Mutating a minibinder against salmonid BAG1

The target is BAG family molecular chaperone regulator 1 isoform X2, from Salmonidae.

Target sequence, possibly one domain of the protein: MAENNVTVTVVYGSTKHSITVTGLDGNEPILKDLSDALVQLTGVPMPAQKLIFKGKSLKEMEESLSSFGIKQGCKLMMIGKRNSPEEESELKKLKDIEKSVEETAKKLEKVDGELTGLKNTLPDNFGDCRMKKKGLVKRIQGFLAQCDKIEAGILDHLAKIQSKNLALVDS

Starting minibinder: NYRIRMLERIIRMLEEELERLNDRIFGIMEMIERNPNSPIAAELRTALQMTNMMFIAVFRTKEEVERELERAKAQ

A model of the two together, with the target as the first chain:
Amino acid sequence: MAENNVTVTVVYGSTKHSITVTGLDGNEPILKDLSDALVQLTGVPMPAQKLIFKGKSLKEMEESLSSFGIKQGCKLMMIGKRNSPEEESELKKLKDIEKSVEETAKKLEKVDGELTGLKNTLPDNFGDCRMKKKGLVKRIQGFLAQCDKIEAGILDHLAKIQSKNLALVDS
Amino acid sequence: NYRIRMLERIIRMLEEELERLNDRIFGIMEMIERNPNSPIAAELRTALQMTNMMFIAVFRTKEEVERELERAKAQ
Repeated sequence: MAENNVTVTVVYGSTKHSITVTGLDGNEPILKDLSDALVQLTGVPMPAQKLIFKGKSLKEMEESLSSFGIKQGCKLMMIGKRNSPEEESELKKLKDIEKSVEETAKKLEKVDGELTGLKNTLPDNFGDCRMKKKGLVKRIQGFLAQCDKIEAGILDHLAKIQSKNLALVDS
Repeated sequence: NYRIRMLERIIRMLEEELERLNDRIFGIMEMIERNPNSPIAAELRTALQMTNMMFIAVFRTKEEVERELERAKAQ
């Protein structure tokens, strides 16, 4: 009986949904069972839902939740459109951010092409090739480090807030 | 091929970032729930909104890179 259900938390937008998913006829719950519950709770139709766990989209609707590694208390994200002006406003903001990140990906693709071109035109000058390769690798690592820096800053700010909250609870 | 390897590496980095952002979103929500009338609640809700927007942007970027990878493999 306990194996026939799992309780997960799904965030959609800025809203948290605690959902207990029960499989039919004593079977393990499948992804379709969770997706259907989310249609009822969020109004986002199944084809528009993007359910994300550990950075990966959950796609196989007939697979058990346990086959994805989902167990009691797991925390999932959902993205998806419903007909809402609020969602359209948020989507526009995210499209601007996506455009910026897409431009970064194109710069990485261009760097890859330049590296391939250098390989074809510098067959025997190891010193120059090595220096240019190091420069390109450093630029790529710089983009990745900037993402880590932003994440660390948010975590540091949250840690200060959490410390403040612990002091309040104690009093 | 270097391009294929680079795209696959970028996808893995984006997946790792999505997992970190997921944990951060839930962490912020727990802080808000623990003390909803806190003097810092407005800052927490702003951080939540920004982190959620970043999660969606990173996810959409991952989808685009995945399409580029499929295209590169078909060449």

Every structure and binding verdict here is a prediction drawn from a modelled interface, not a measurement.

What verdict would you give the binder mutations Glu19→Ser, Phe26→Pro and Glu30→Asp together? Prediction: strongly unfavourable. In the parent, our best design so far, Glu19 rests against target Lys54, Phe26 covers target Thr9, Val11 and Lys75, and Glu30 forms a salt bridge with that Lys75. The variant has no reliable placement. Proline removes an aromatic ring and may disrupt the first helix, but the blame cannot be divided.

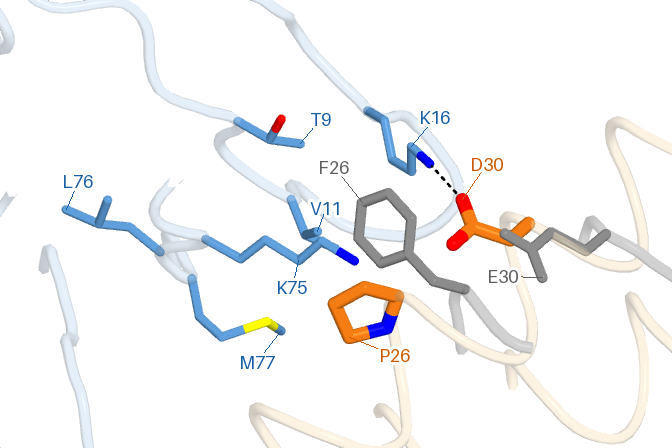
Phe26→Pro and Glu30→Asp near target Thr9, Val11 and Lys75, with old side chains gray, new ones orange and target residues blue. In every panel, a dashed line is a polar contact in that particular model; only those that persist from model to model count as bonds in the text.

Where does a variant with Leu18→Thr, Met53→Ile and Phe55→Gly stand relative to the parent? Prediction: far behind. Originally Leu18 touches target Gly55, Met53 meets target Leu94 and Ile97, and Phe55 lies on target Ile52, Met77 and Ile79. No convincing complex emerges afterwards, plausibly because too much hydrophobic surface is removed.

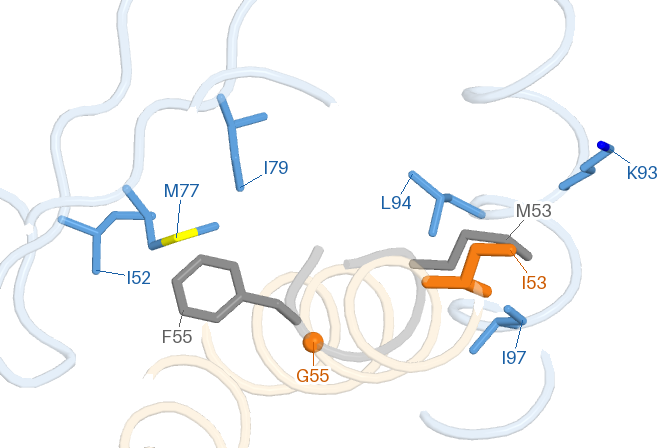
Met53→Ile and Phe55→Gly, overlaid on the parent's pose, with target Ile52, Met77, Ile79, Leu94 and Ile97.

What does Glu15→Arg do to affinity? Prediction: reduces it sharply. This first-helix glutamate sits against target Gly55 and Lys56, and with arginine the docking becomes uncertain. A positive charge beside a lysine-bearing loop is the likely trouble.

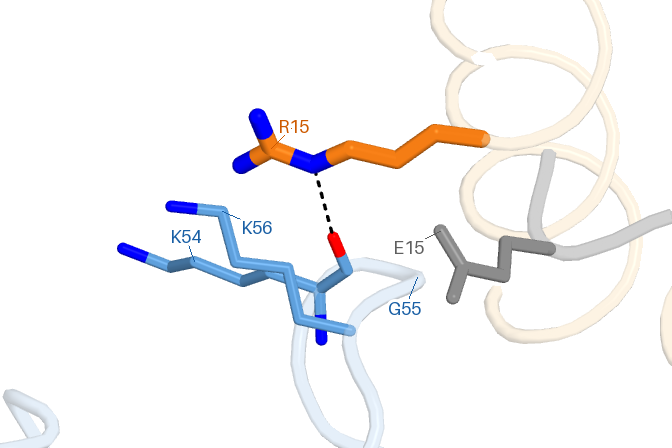
Glu15→Arg beside target Lys54, Gly55 and Lys56.

Would you keep or drop Met29→Gln? Prediction: drop it; binding suffers badly. Met29 reaches from the first helix to target Val11, Ser14, Thr15 and Lys16, while the variant finds no dependable fit. Glutamine is similar in length but polar, suggesting that this spot needs a nonpolar side chain.

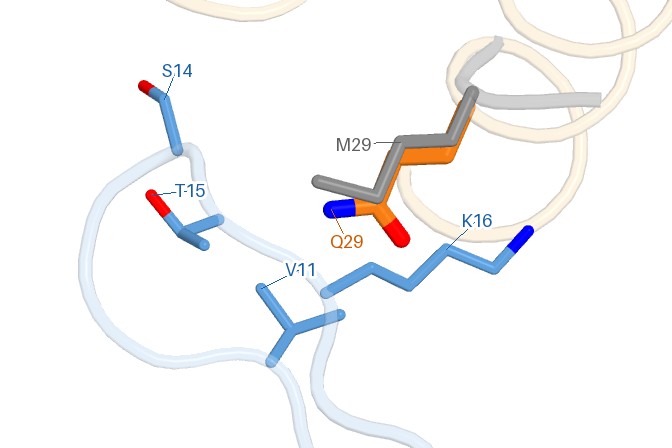
Met29→Gln, overlaid on the parent's pose, with target Val11, Ser14, Thr15 and Lys16.

Does Met54→Ile tighten or loosen the complex? Prediction: it loosens it. Met54, in the second helix, only grazes target Ile150, whereas isoleucine settles against target Cys147 and Ile150. However, binder Asn52 loses its hydrogen bond to the backbone of target Gly13, which may outweigh the added packing.

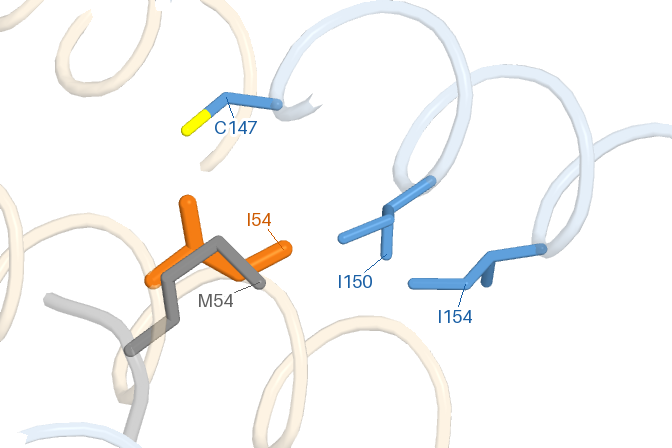
Met54→Ile with target Cys147, Ile150 and Ile154.

How would you judge Glu63→Asp? Prediction: unfavourable; binding goes down. Glu63, in the second helix, forms a salt bridge with target Lys50, but aspartate holds no lasting contact. The binder shifts, its Arg24 leaving target Leu155 and its Glu17 moving away from target Glu151. Since the charge is unchanged, reach probably matters.

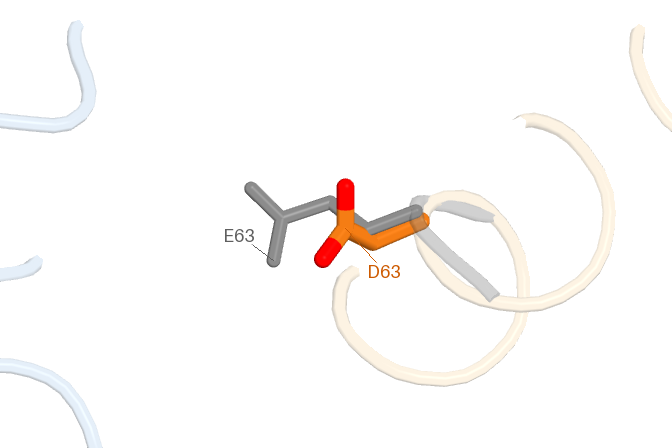
Glu63→Asp, with the parent overlaid on the new pose and no target residue close enough to draw.

Where does Ala57→Leu stand against the parent? Prediction: behind it. This second-helix alanine just brushes target Leu94, while leucine meets target Val101. Binder Met6, Ile40 and Met54 also gain packing on target Val137, Asn165 and Ile150, respectively. These gains do not explain the decline.

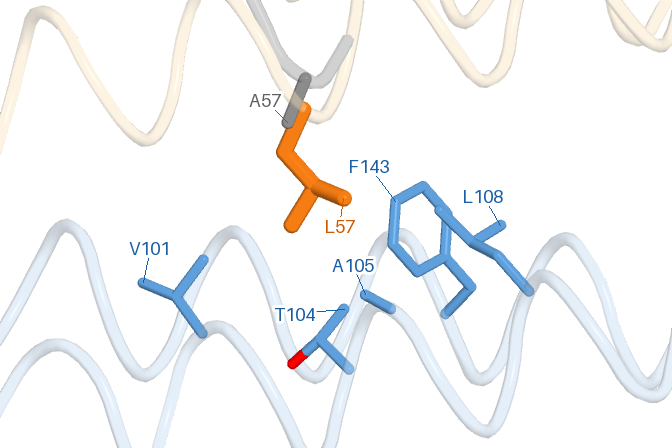
Ala57→Leu, with the parent overlaid on the new pose, near target Val101, Thr104, Ala105, Leu108 and Phe143.

What happens to affinity with Arg24→Tyr? Prediction: it falls steeply. Arg24, in the first helix, lies against target Glu151 and Leu155, forming a salt bridge with the glutamate. Tyrosine finds no stable partner and the binder moves, perhaps because a neutral ring cannot replace the charge pair.

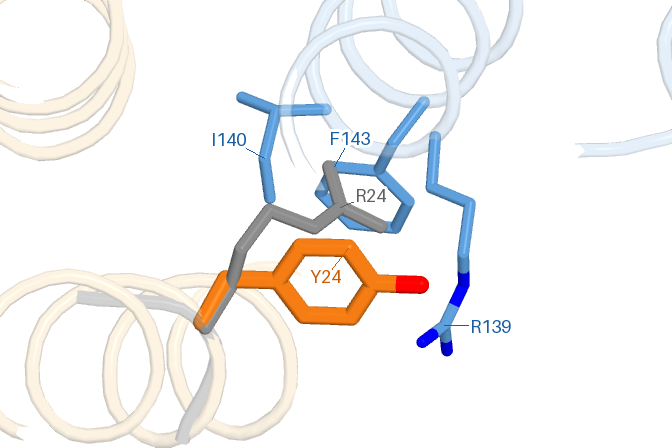
Arg24→Tyr, with the parent overlaid on the new pose, near target Arg139, Ile140 and Phe143.

Is Ile56→His one to keep or drop? Prediction: drop it; binding suffers. Both side chains reach target Ile79 from the second helix, but the hydrogen bond from binder Asn52 to target Gly13 disappears. A polar ring may suit this hydrophobic neighbour less well.

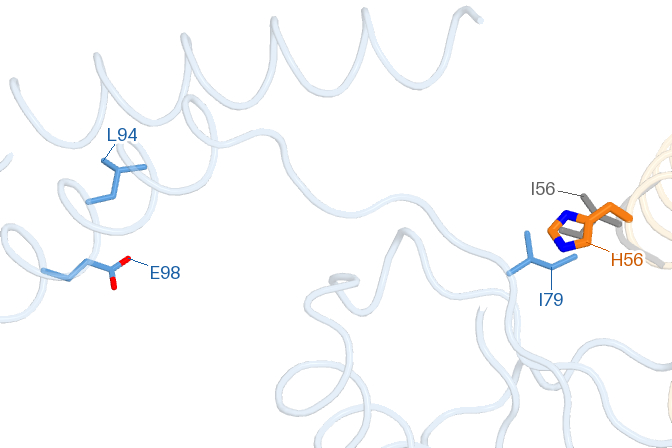
Ile56→His with target Ile79, Leu94 and Glu98.

Is the complex tighter or looser with Ala57→Ser? Prediction: tighter. Alanine's glancing touch on target Leu94 goes, and serine has no persistent contact. The binder repositions, so its Glu17 no longer sits near the like charges of target Asp148 and Glu151, and its Arg24 leaves target Leu155. Relief of repulsion may help indirectly. This variant becomes the parent.

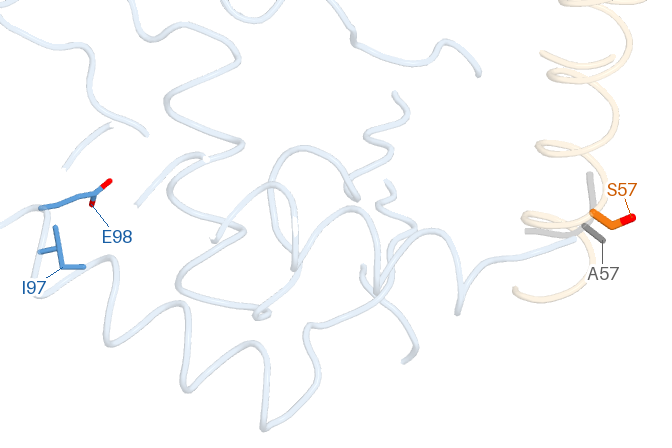
Ala57→Ser with target Ile97 and Glu98.

What is your verdict on Glu15→Asn, Glu19→Gln and Phe26→Asp together? Prediction: strongly unfavourable. In the new parent, Glu15 has a salt bridge to target Lys56, Glu19 touches target Lys54, and Phe26 covers target Thr9, Val11 and Lys75. The variant cannot be placed reliably. Losing the ring, the salt bridge or both could be responsible.

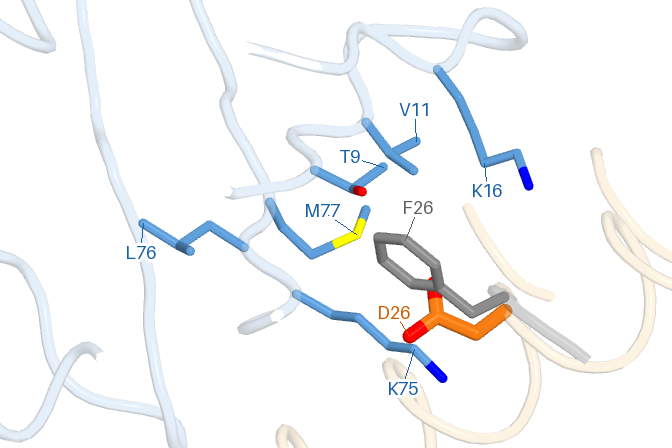
Phe26→Asp, overlaid on the parent's pose, near target Thr9, Val11 and Lys75.

Where does Glu30→Asp alone stand? Prediction: about level with the parent. Glu30 now has no consistent target contact, and neither does aspartate, so there is apparently little to lose. The parent stays.

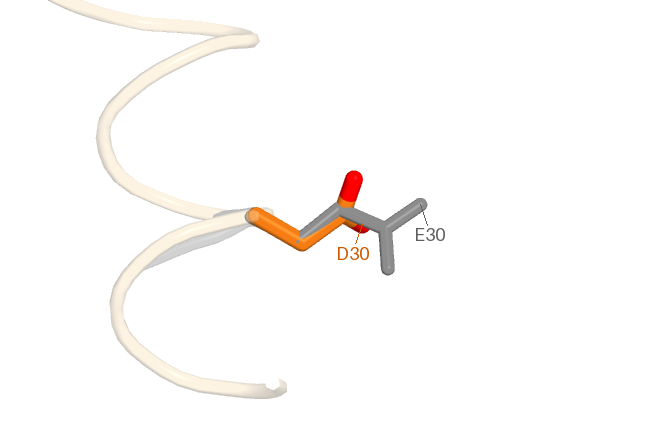
Glu30→Asp, with no target residue close enough to draw.

What do Glu15→Gln, Asn22→Ser and Glu30→Asp do to affinity? Prediction: leave it about the same. Gln15 still touches target Gly55 and Lys56, without the salt bridge. Ser22 keeps asparagine's contact with target Met77 but loses its hydrogen bond to the backbone of target Lys75. Asp30 gains a salt bridge to target Lys16, which may compensate. None is carried forward.

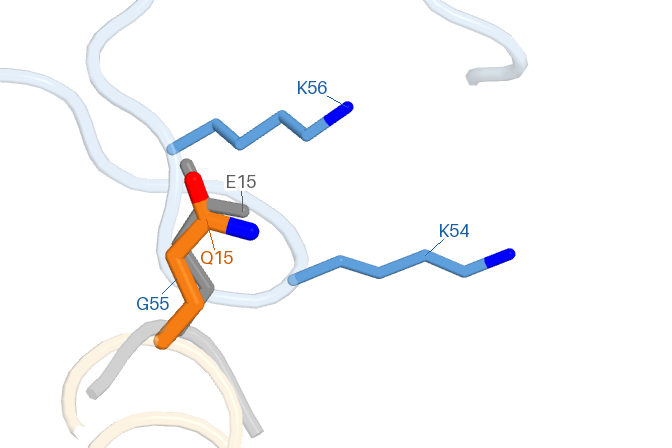
Glu15→Gln beside target Lys54, Gly55 and Lys56.

Would you keep or drop Phe55→Leu? Prediction: drop it; binding suffers greatly. The second-helix ring spans target Ile52, Met77 and Ile79, whereas leucine misses Ile52. The binder shifts, and its Asn22 loses the hydrogen bond to target Lys75. Hydrophobicity seems insufficient here without the ring's breadth.

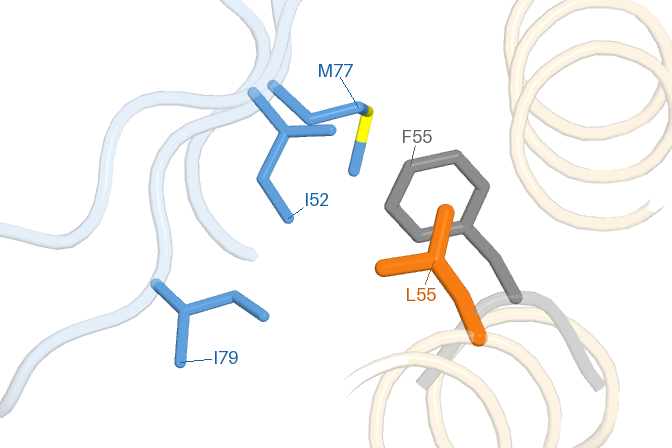
Phe55→Leu with target Ile52, Met77 and Ile79.

Do Glu19→Asp, Glu33→Met and Phe59→Leu tighten or loosen the complex? Prediction: they loosen it greatly. In the parent, Glu19 meets target Lys54, Glu33 pairs with the charge of target Lys16, and Phe59 rests on target Lys50, Ile52, Ser57 and Ile79. The variant has no trustworthy bound arrangement. Shorter reach, lost charge and reduced packing could each contribute.

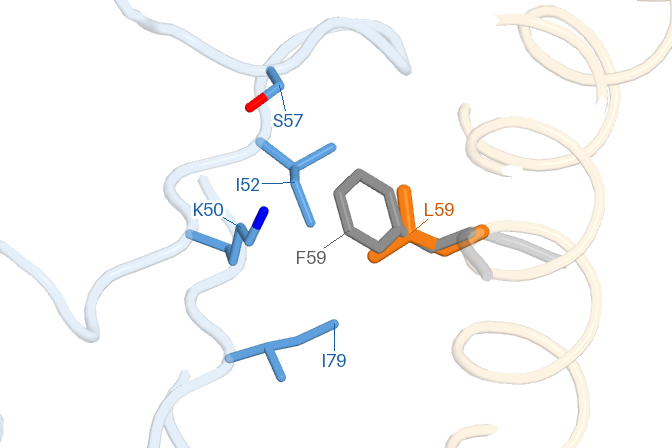
Phe59→Leu, overlaid on the parent's pose, with target Lys50, Ile52, Ser57 and Ile79.

How would you judge Glu64→Arg, Glu70→Ala and Lys73→Arg together? Prediction: favourable; binding goes up. None of these second-helix positions holds a target contact before or after, so contacts do not explain the gain. Altered overall charge or helix stability might, though no single mutation can take the credit. This variant becomes the parent.

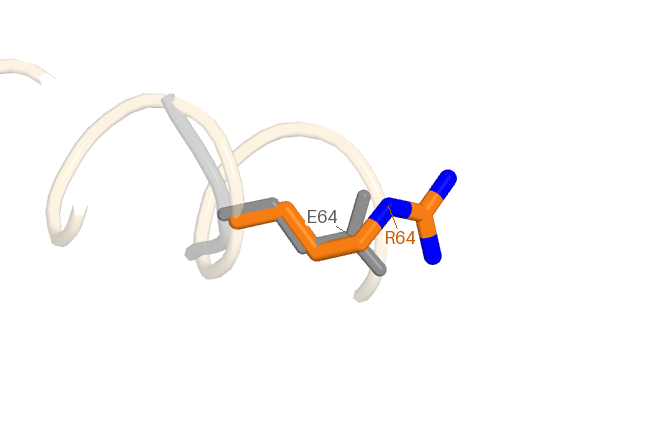
Glu64→Arg, with no target residue close enough to draw.

Where does Glu15→Lys stand relative to this parent? Prediction: far behind. Lysine still touches target Gly55 and Lys56, but the salt bridge is gone. The binder moves, its Asn22 losing the hydrogen bond to target Lys75 and its Arg60 leaving the like charge of target Lys50. As with arginine at position 15, repulsion from the target loop is a reasonable inference.

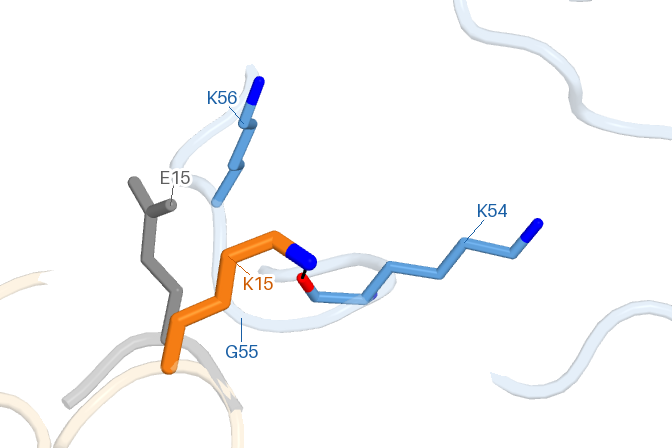
Glu15→Lys beside target Lys54, Gly55 and Lys56.

The best design overall carries Ala57→Ser, Glu64→Arg, Glu70→Ala and Lys73→Arg. Its interface is confidently modelled, and it is predicted to bind far better than the starting design.

Final sequence: NYRIRMLERIIRMLEEELERLNDRIFGIMEMIERNPNSPIAAELRTALQMTNMMFISVFRTKERVERELARARAQ

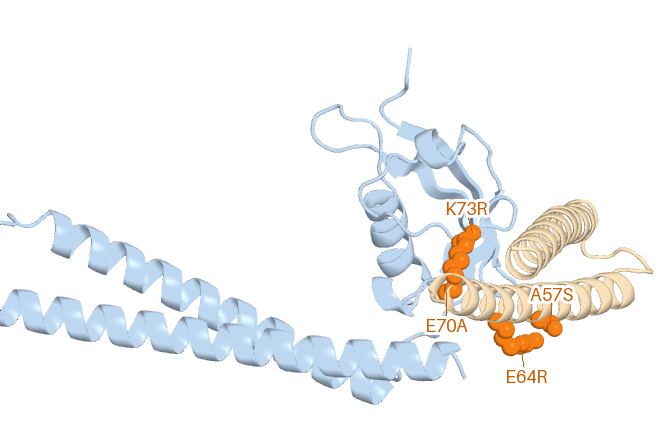
The whole final complex, with the target pale blue, the binder pale orange and side chains that differ from the start as orange spheres.

What, then, does this target want? The predictions favour broad nonpolar side chains over its strands. Binder Phe55, Ile56 and Phe59 cover the patch around target Ile52, Met77 and Ile79, binder Ile25 joins them on Met77, and binder Phe26 and Met29 cover the area around target Val11. Single mutations support keeping Phe55, Ile56 and Met29, while the case for Phe26 and Phe59 rests on contacts and combined mutations.

Around this core, the predictions favour glutamates facing lysines: binder Glu15, Glu33 and Glu63 pair with target Lys56, Lys16 and Lys50, respectively. Binder Asn22, Arg60 and Lys62 add hydrogen bonds to the target backbone at Lys75, Val169 and Gly55. Away from direct contact, the binder is predicted to benefit from Ser57 and from Arg64, Ala70 and Arg73 as a set.

In the binder, the predictions argue against a positive charge at 15, polar replacements at 29 or 56, and smaller side chains at 55 or 63. They also disfavour Tyr24, Ile54 and Leu57 in the starting design, the last two despite their added packing.